Mutating a nanobody against a VapC family toxin

The target was a VapC family toxin from a type II toxin-antitoxin system of Alphaproteobacteria, possibly one domain of the full protein.

Target sequence: MSIAVLDSSAFLALVYGETGGEIVAERCRNGLMSTVNYSEVLTKQVERSQLGGAVTRYAKFLEIAIVDFDRELAEATAQLRRITRDRGLSFGDRACLALAIREKGYVLTADQAWKGLDVGCDIEMIR

Starting nanobody: QVQLQESGGGLVQPGGSLRLSCAASGTIFGIKPTGWYRQAPGKERELVASILSKSKKMYAESVEGRFTISRDNVKNTLYLQMNSLKPEDTAMYYCRDGPRDSWGQGTQVTVSS

Structure prediction before any mutation:
Amino acid sequence: MSIAVLDSSAFLALVYGETGGEIVAERCRNGLMSTVNYSEVLTKQVERSQLGGAVTRYAKFLEIAIVDFDRELAEATAQLRRITRDRGLSFGDRACLALAIREKGYVLTADQAWKGLDVGCDIEMIR
Amino acid sequence: QVQLQESGGGLVQPGGSLRLSCAASGTIFGIKPTGWYRQAPGKERELVASILSKSKKMYAESVEGRFTISRDNVKNTLYLQMNSLKPEDTAMYYCRDGPRDSWGQGTQVTVSS
Repeated sequence: MSIAVLDSSAFLALVYGETGGEIVAERCRNGLMSTVNYSEVLTKQVERSQLGGAVTRYAKFLEIAIVDFDRELAEATAQLRRITRDRGLSFGDRACLALAIREKGYVLTADQAWKGLDVGCDIEMIR
Repeated sequence: QVQLQESGGGLVQPGGSLRLSCAASGTIFGIKPTGWYRQAPGKERELVASILSKSKKMYAESVEGRFTISRDNVKNTLYLQMNSLKPEDTAMYYCRDGPRDSWGQGTQVTVSS
């Protein structure tokens, strides 16, 4: 099976019960998330109500592995700027994409900026 | 404005049952309560149960097998059926509207012999 790699928007949709979060819950068994995107999710929780460790519990329940952002991924993330520039993908978006490409997986995202993007892995919109 | 209203709490003996309800009032566009939390005096608020999808529900280990979360999508109401209640279940129970990051006032559940 191809491995799902979540950007922060997909995981937030799950944690906060937004439209498409149920697709994430169904599709992301044994999925991956970069520590960059994980930090973005935790930042949102700091800015909003604390959920009593819910972010960690959802990740554990779904067996999502949090993958360190190492030098190899940093270099790949930089290279992706060339082909993602016109869509305005952030550093965090490119970190997610770099991980998905390295792991031969696909990206789950809620962010419309990804729609139709041809970047070396499949991208699935959750809404 | 959307307000969440929890109800169904009360005083009950150990082994008893209660059914909590959480209704969203006001105009609602695509927002549903999906989780129950509780907070006992002197403790942090903790997740009790959450509906993740049609096929997946998550429960705290301490309540698994005794509590059942459900939702009526027509009434936009979240429920928590609590069976075999124990004194350690005593807490204020809250539901949450995640996208708006809002909580109700809670409903008190007290389990005492």

The site spanned two largely helical stretches of the toxin, A13 to E26 and R48 to L62. It offered a hydrophobic patch (L14, A25, Y58, F61, L62), an acidic edge (E18, E22, E26) and the basic residues R48 and R57. The starting nanobody laid CDR2 across the patch and against toxin E26, while CDR3 reached toxin Y16, G17, S49 and L51. Numbering is sequential along each chain and follows no antibody scheme.

All structures and binding outcomes here were predicted by computer, and none was measured. Each step made one mutation in the working design, the best so far, and was compared with it.

1. K32→Y, in CDR1, was predicted to boost binding and was carried forward. The lysine had no stable partner, and the tyrosine only grazed toxin G17, E18 and E22. Next door, however, binder P33 settled onto toxin L14, G17 and G21, while binder D101 let go of toxin S49. The benefit may have come more from reseating the loop than from the ring's own contacts.

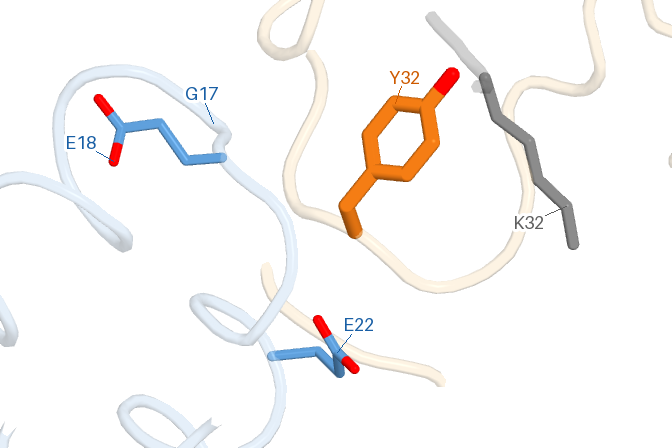
K32→Y beside toxin G17, E18 and E22, with the old side chain gray, the new one orange and toxin residues blue. Only one of the repeated predictions is pictured each time, with dashes for its possible hydrogen bonds; the description keeps to bonds found in a majority of the models.

2. With G30→R, also in CDR1, the nanobody was predicted to bind far more weakly. Neither residue engaged the toxin steadily, but binder K56 lost its salt bridge to toxin E26 and its packing against L62, despite some new packing elsewhere. Perhaps the loop needed glycine's flexibility.

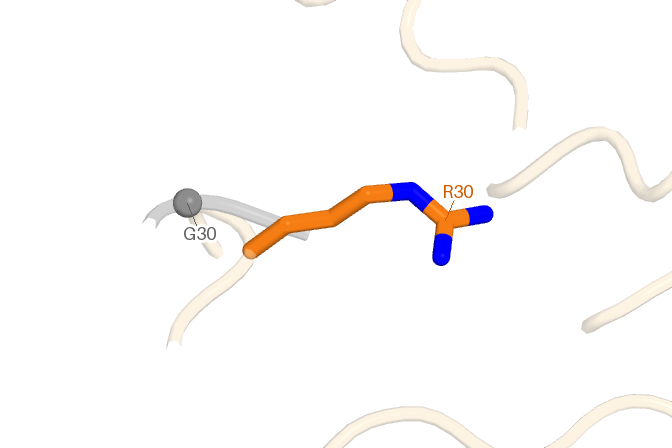
G30→R, with no toxin residue near enough to draw.

3. I31→P was predicted to diminish binding sharply. This CDR1 isoleucine had only brushed toxin E22, yet the variant could not be placed reliably on the toxin. So light a contact hardly explains the loss, though proline may have distorted the backbone.

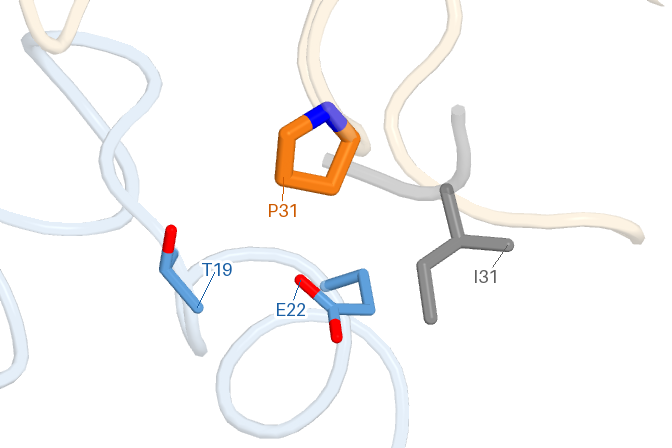
I31→P overlaid on the working design's pose, near toxin T19 and E22.

4. S55→D, in CDR2, was predicted to weaken binding greatly. The serine had hydrogen-bonded to toxin E26, and no dependable complex emerged with aspartate. Facing that glutamate with a second carboxylate probably turned attraction into repulsion.

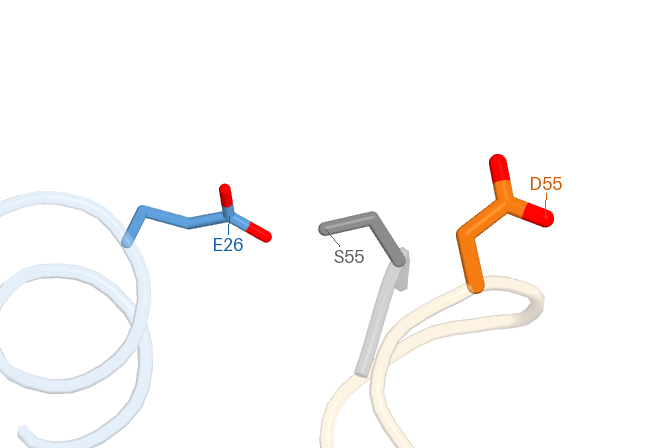
S55→D overlaid on the working design's pose, beside toxin E26.

5. The Y32→I variant was predicted to bind much more weakly, so tyrosine stayed. Isoleucine lost the light contacts with toxin G17, E18 and E22, and binder P33 came off toxin L14, G17 and G21. This undid the packing gained in step 1, supporting the idea that tyrosine positioned its neighbour.

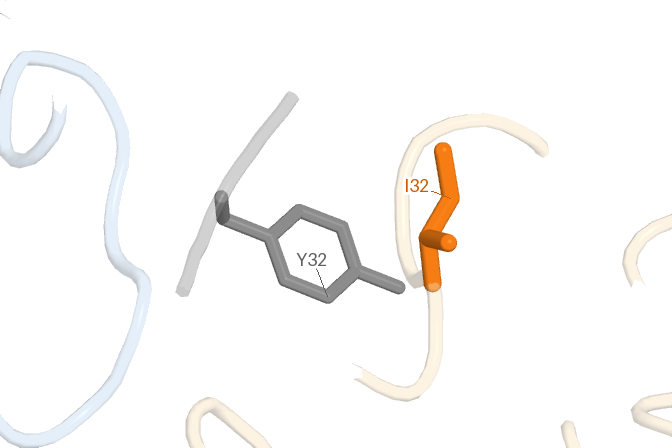
Y32→I, with no toxin residue within drawing range.

6. P33→G left predicted binding about the same and was not adopted. Where proline had rested on toxin L14, G17 and G21, glycine merely skimmed G17. New contacts may have compensated: binder Y32 met toxin E22, and binder S55 and K56 added hydrogen bonds to toxin E26 and A25, respectively.

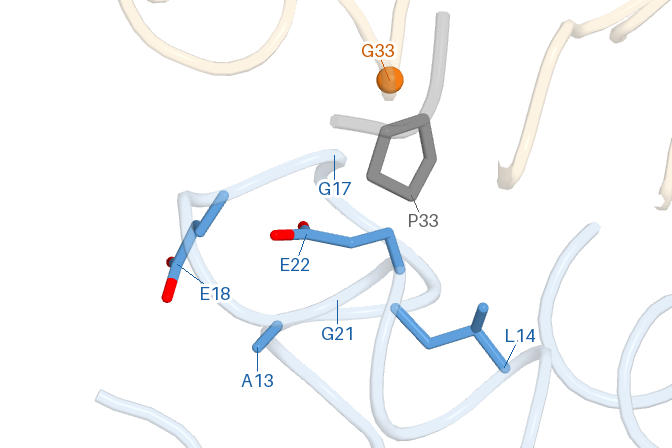
P33→G among toxin residues including L14, G17 and G21.

7. P33→N was predicted to diminish binding greatly. Asparagine kept only the contact with toxin G17. Farther off, binder S50 lost its hydrogen bond to toxin Y58, and framework L47 parted from toxin G52 and A54. A polar amide may have fitted poorly against this shallow surface.

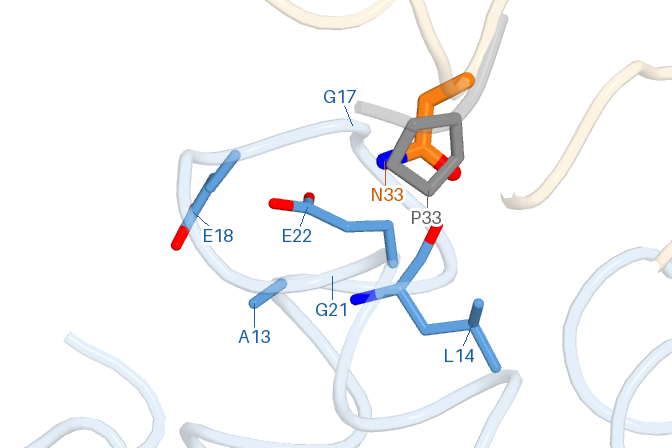
P33→N facing toxin L14, G17, G21 and their neighbours.

8. In CDR2, K56→V gave a nanobody predicted to bind far more weakly. Lysine had done two jobs, laying its hydrocarbon stem along toxin A25, F61 and L62 and pairing its charge with E26. Valine, short and neutral, reached only F61, which probably accounted for the loss.

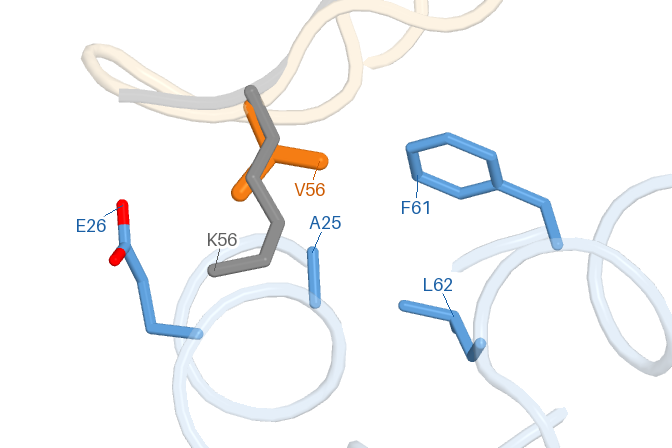
K56→V with toxin A25, E26, F61 and L62.

9. Predicted binding fell steeply with P33→R. Arginine found no lasting contact to replace proline's packing on toxin L14, G17 and G21, and the nanobody docked differently. There was probably no room for so long a side chain in the earlier arrangement.

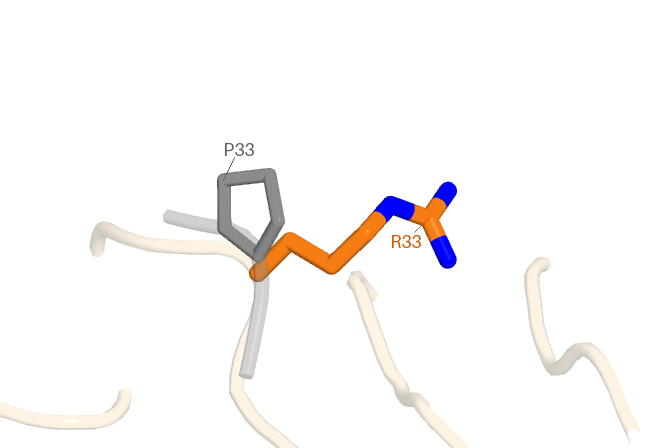
P33→R, with the earlier binder overlaid on the new pose and no toxin residue close enough to show.

10. S53→V, in CDR2, was predicted to diminish binding severely. Serine had nestled against toxin E22 and E26 and hydrogen-bonded to the latter, whereas the variant's placement was uncertain. A branched hydrophobic group with no hydroxyl presumably suited this acidic edge poorly.

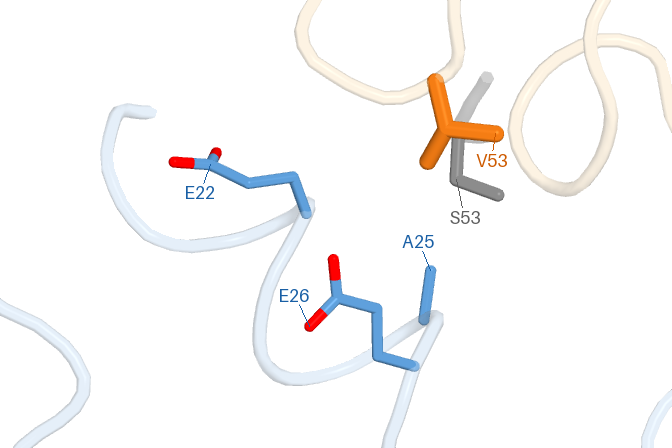
S53→V beside toxin E22, A25 and E26.

11. With R96→T in CDR3, the nanobody was predicted to bind much more weakly. Arginine had leaned on toxin L51, despite lying near the like charge of toxin R48. Threonine made no stable contact and the binding orientation changed, suggesting that arginine's reach outweighed any repulsion.

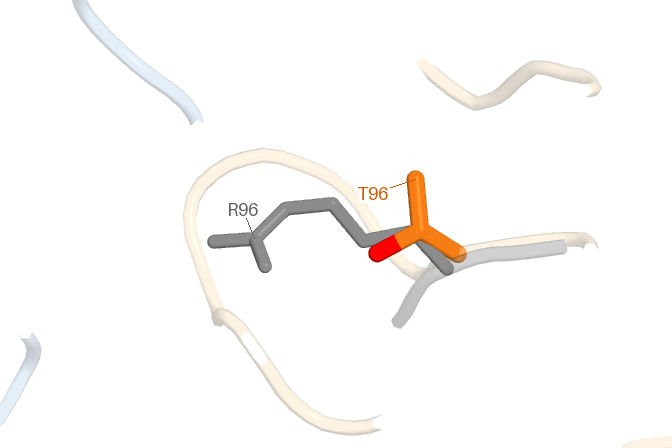
R96→T, with the earlier binder overlaid on the new pose and no toxin residue in range.

12. P33→H was predicted to diminish binding greatly. Histidine gave up toxin L14 but kept G17 and G21 and added hydrogen bonds to E22. Meanwhile, framework L47 lost its hold on toxin G52, A54 and Y58. Accommodating the ring may have cost more across the interface than it gained locally.

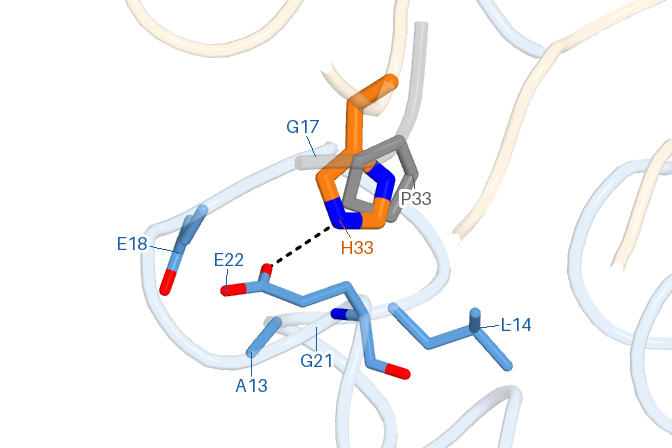
P33→H among toxin residues including L14, G17, G21 and E22.

13. The CDR3 variant P99→E was predicted to bind more weakly. Proline had grazed toxin G17, and glutamate did little more with Y16 and G17. Binder S53 and K56 lost packing against toxin E22 and A25, respectively, so removing proline's rigidity may have shifted the wider fit.

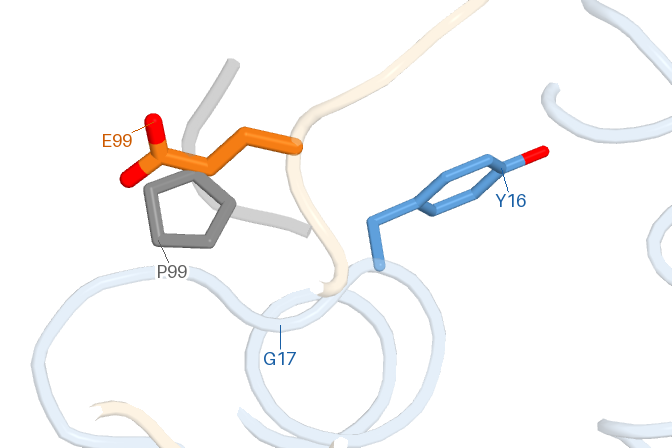
P99→E near toxin Y16 and G17.

14. P99→Q was also predicted to diminish binding. Glutamine made a hydrogen bond to the backbone of toxin G17, but binder K56 lost its salt bridge to toxin E26 and its contact with L62. Since a neutral replacement hurt too, charge alone seemed unlikely to explain the preference for proline.

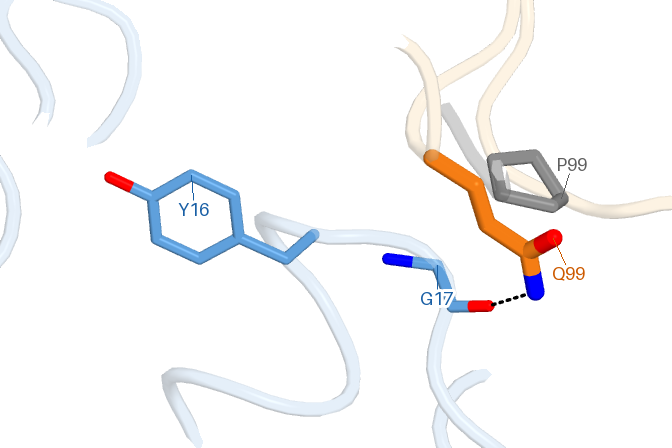
P99→Q near toxin Y16 and G17.

15. K56→A was predicted to leave the nanobody binding far more weakly. Like valine, alanine retained toxin F61 but lost A25, L62 and the salt bridge to E26. Both results pointed to a need for lysine's length or charge, without separating the two.

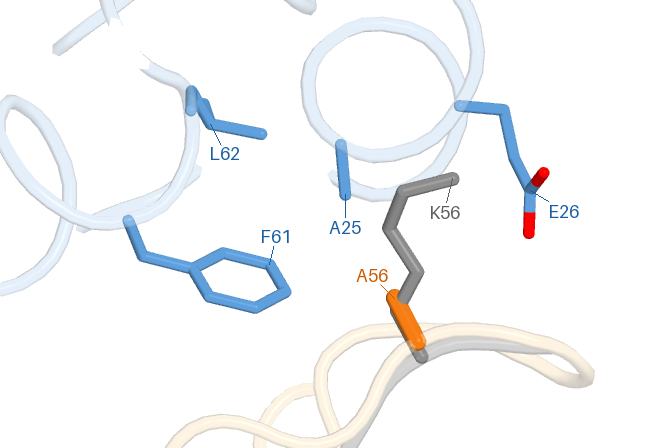
K56→A with toxin A25, E26, F61 and L62.

16. L52→V, in CDR2, was predicted to diminish binding sharply. Leucine had lain against the rings of toxin Y58 and F61. Valine touched A25 and Y58 but missed F61, and binder K56 lost its salt bridge. The shorter side chain apparently could not span the aromatic patch.

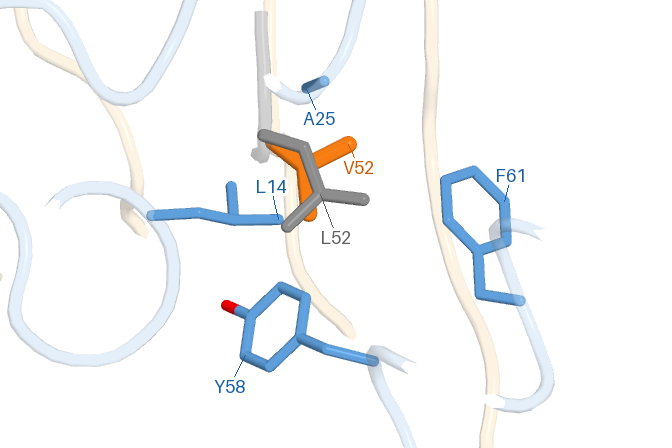
L52→V against toxin L14, A25, Y58 and F61.

17. With M58→F in CDR2, the nanobody was predicted to bind more tightly and became the working design. Phenylalanine kept methionine's partners, toxin R57, Y58 and F61, and its flat ring plausibly fitted the arginine and aromatics better. Elsewhere, binder S55 gained a backbone hydrogen bond to toxin E26 and binder R96 met toxin Y16, although the losses included a salt bridge from framework E46 to toxin R57.

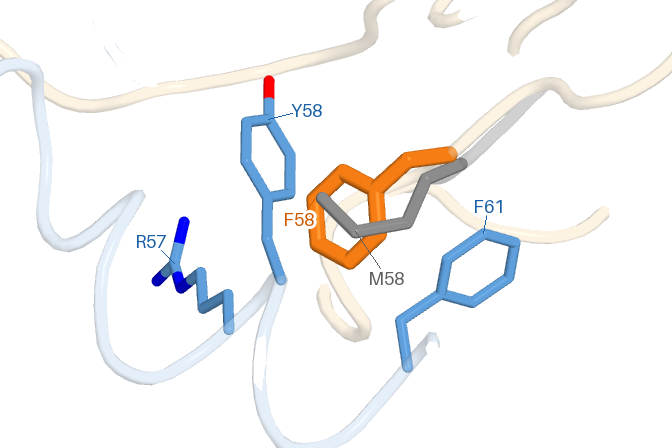
M58→F against toxin R57, Y58 and F61.

18. P99→E, now made alongside binder F58, was predicted to diminish binding greatly. Proline had lightly touched toxin G17 and T19, whereas glutamate pressed against toxin E18, probably incurring charge repulsion. Binder Y32 also slipped off toxin G17, and binder P33 off toxin G21 and E22.

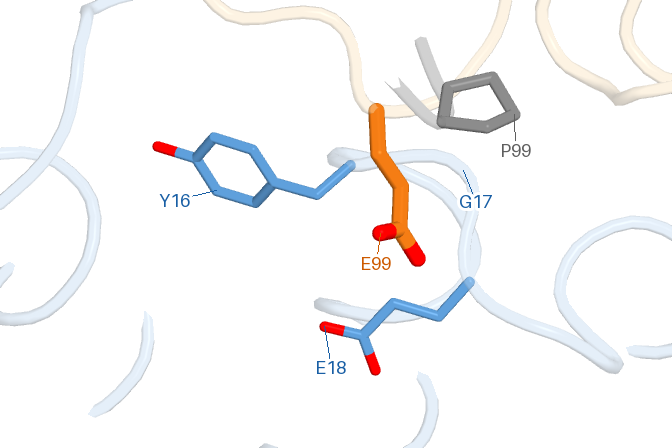
P99→E with toxin Y16, G17 and E18.

The best design carried K32→Y and M58→F. It was predicted to bind far more tightly than the starting nanobody, and its interface was modelled with confidence.

Final nanobody: QVQLQESGGGLVQPGGSLRLSCAASGTIFGIYPTGWYRQAPGKERELVASILSKSKKFYAESVEGRFTISRDNVKNTLYLQMNSLKPEDTAMYYCRDGPRDSWGQGTQVTVSS

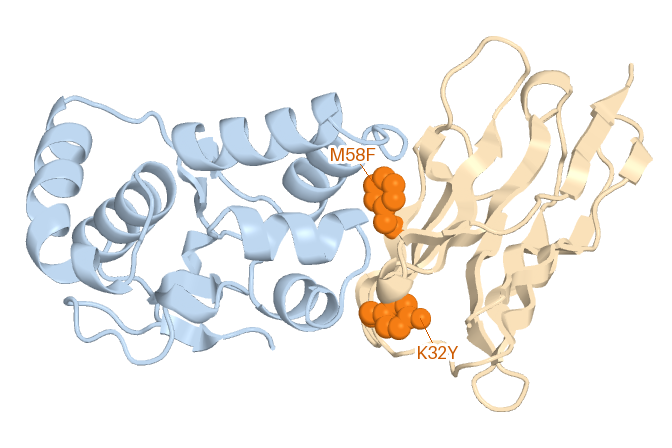
The final complex, with the toxin pale blue, the nanobody pale orange and its mutated side chains, Y32 and F58, as orange spheres.

Against this toxin, the predictions favored a binder anchored by CDR2. Its L52 and F58 supplied sizeable hydrophobic side chains for toxin Y58 and F61, and its S50 hydrogen-bonded to that tyrosine. Around toxin E26, they favored small hydroxyl groups at binder 53 and 55 and a long, positive lysine at 56. Framework L47 lay against toxin G52, A54 and Y58, and framework Y37 and W103 against toxin L51, though none of these was varied.

In the binder's other loops, the predictions favored keeping G30 and I31, with tyrosine at 32 and a compact proline or glycine at 33 facing toxin G17. They also favored a long arginine at 96, reaching toxin Y16 and L51, and proline at 99. They disfavored acidic side chains near toxin E18 or E26, shorter ones at binder 52, 56 or 96, and larger polar ones at binder 33, even when these made new hydrogen bonds.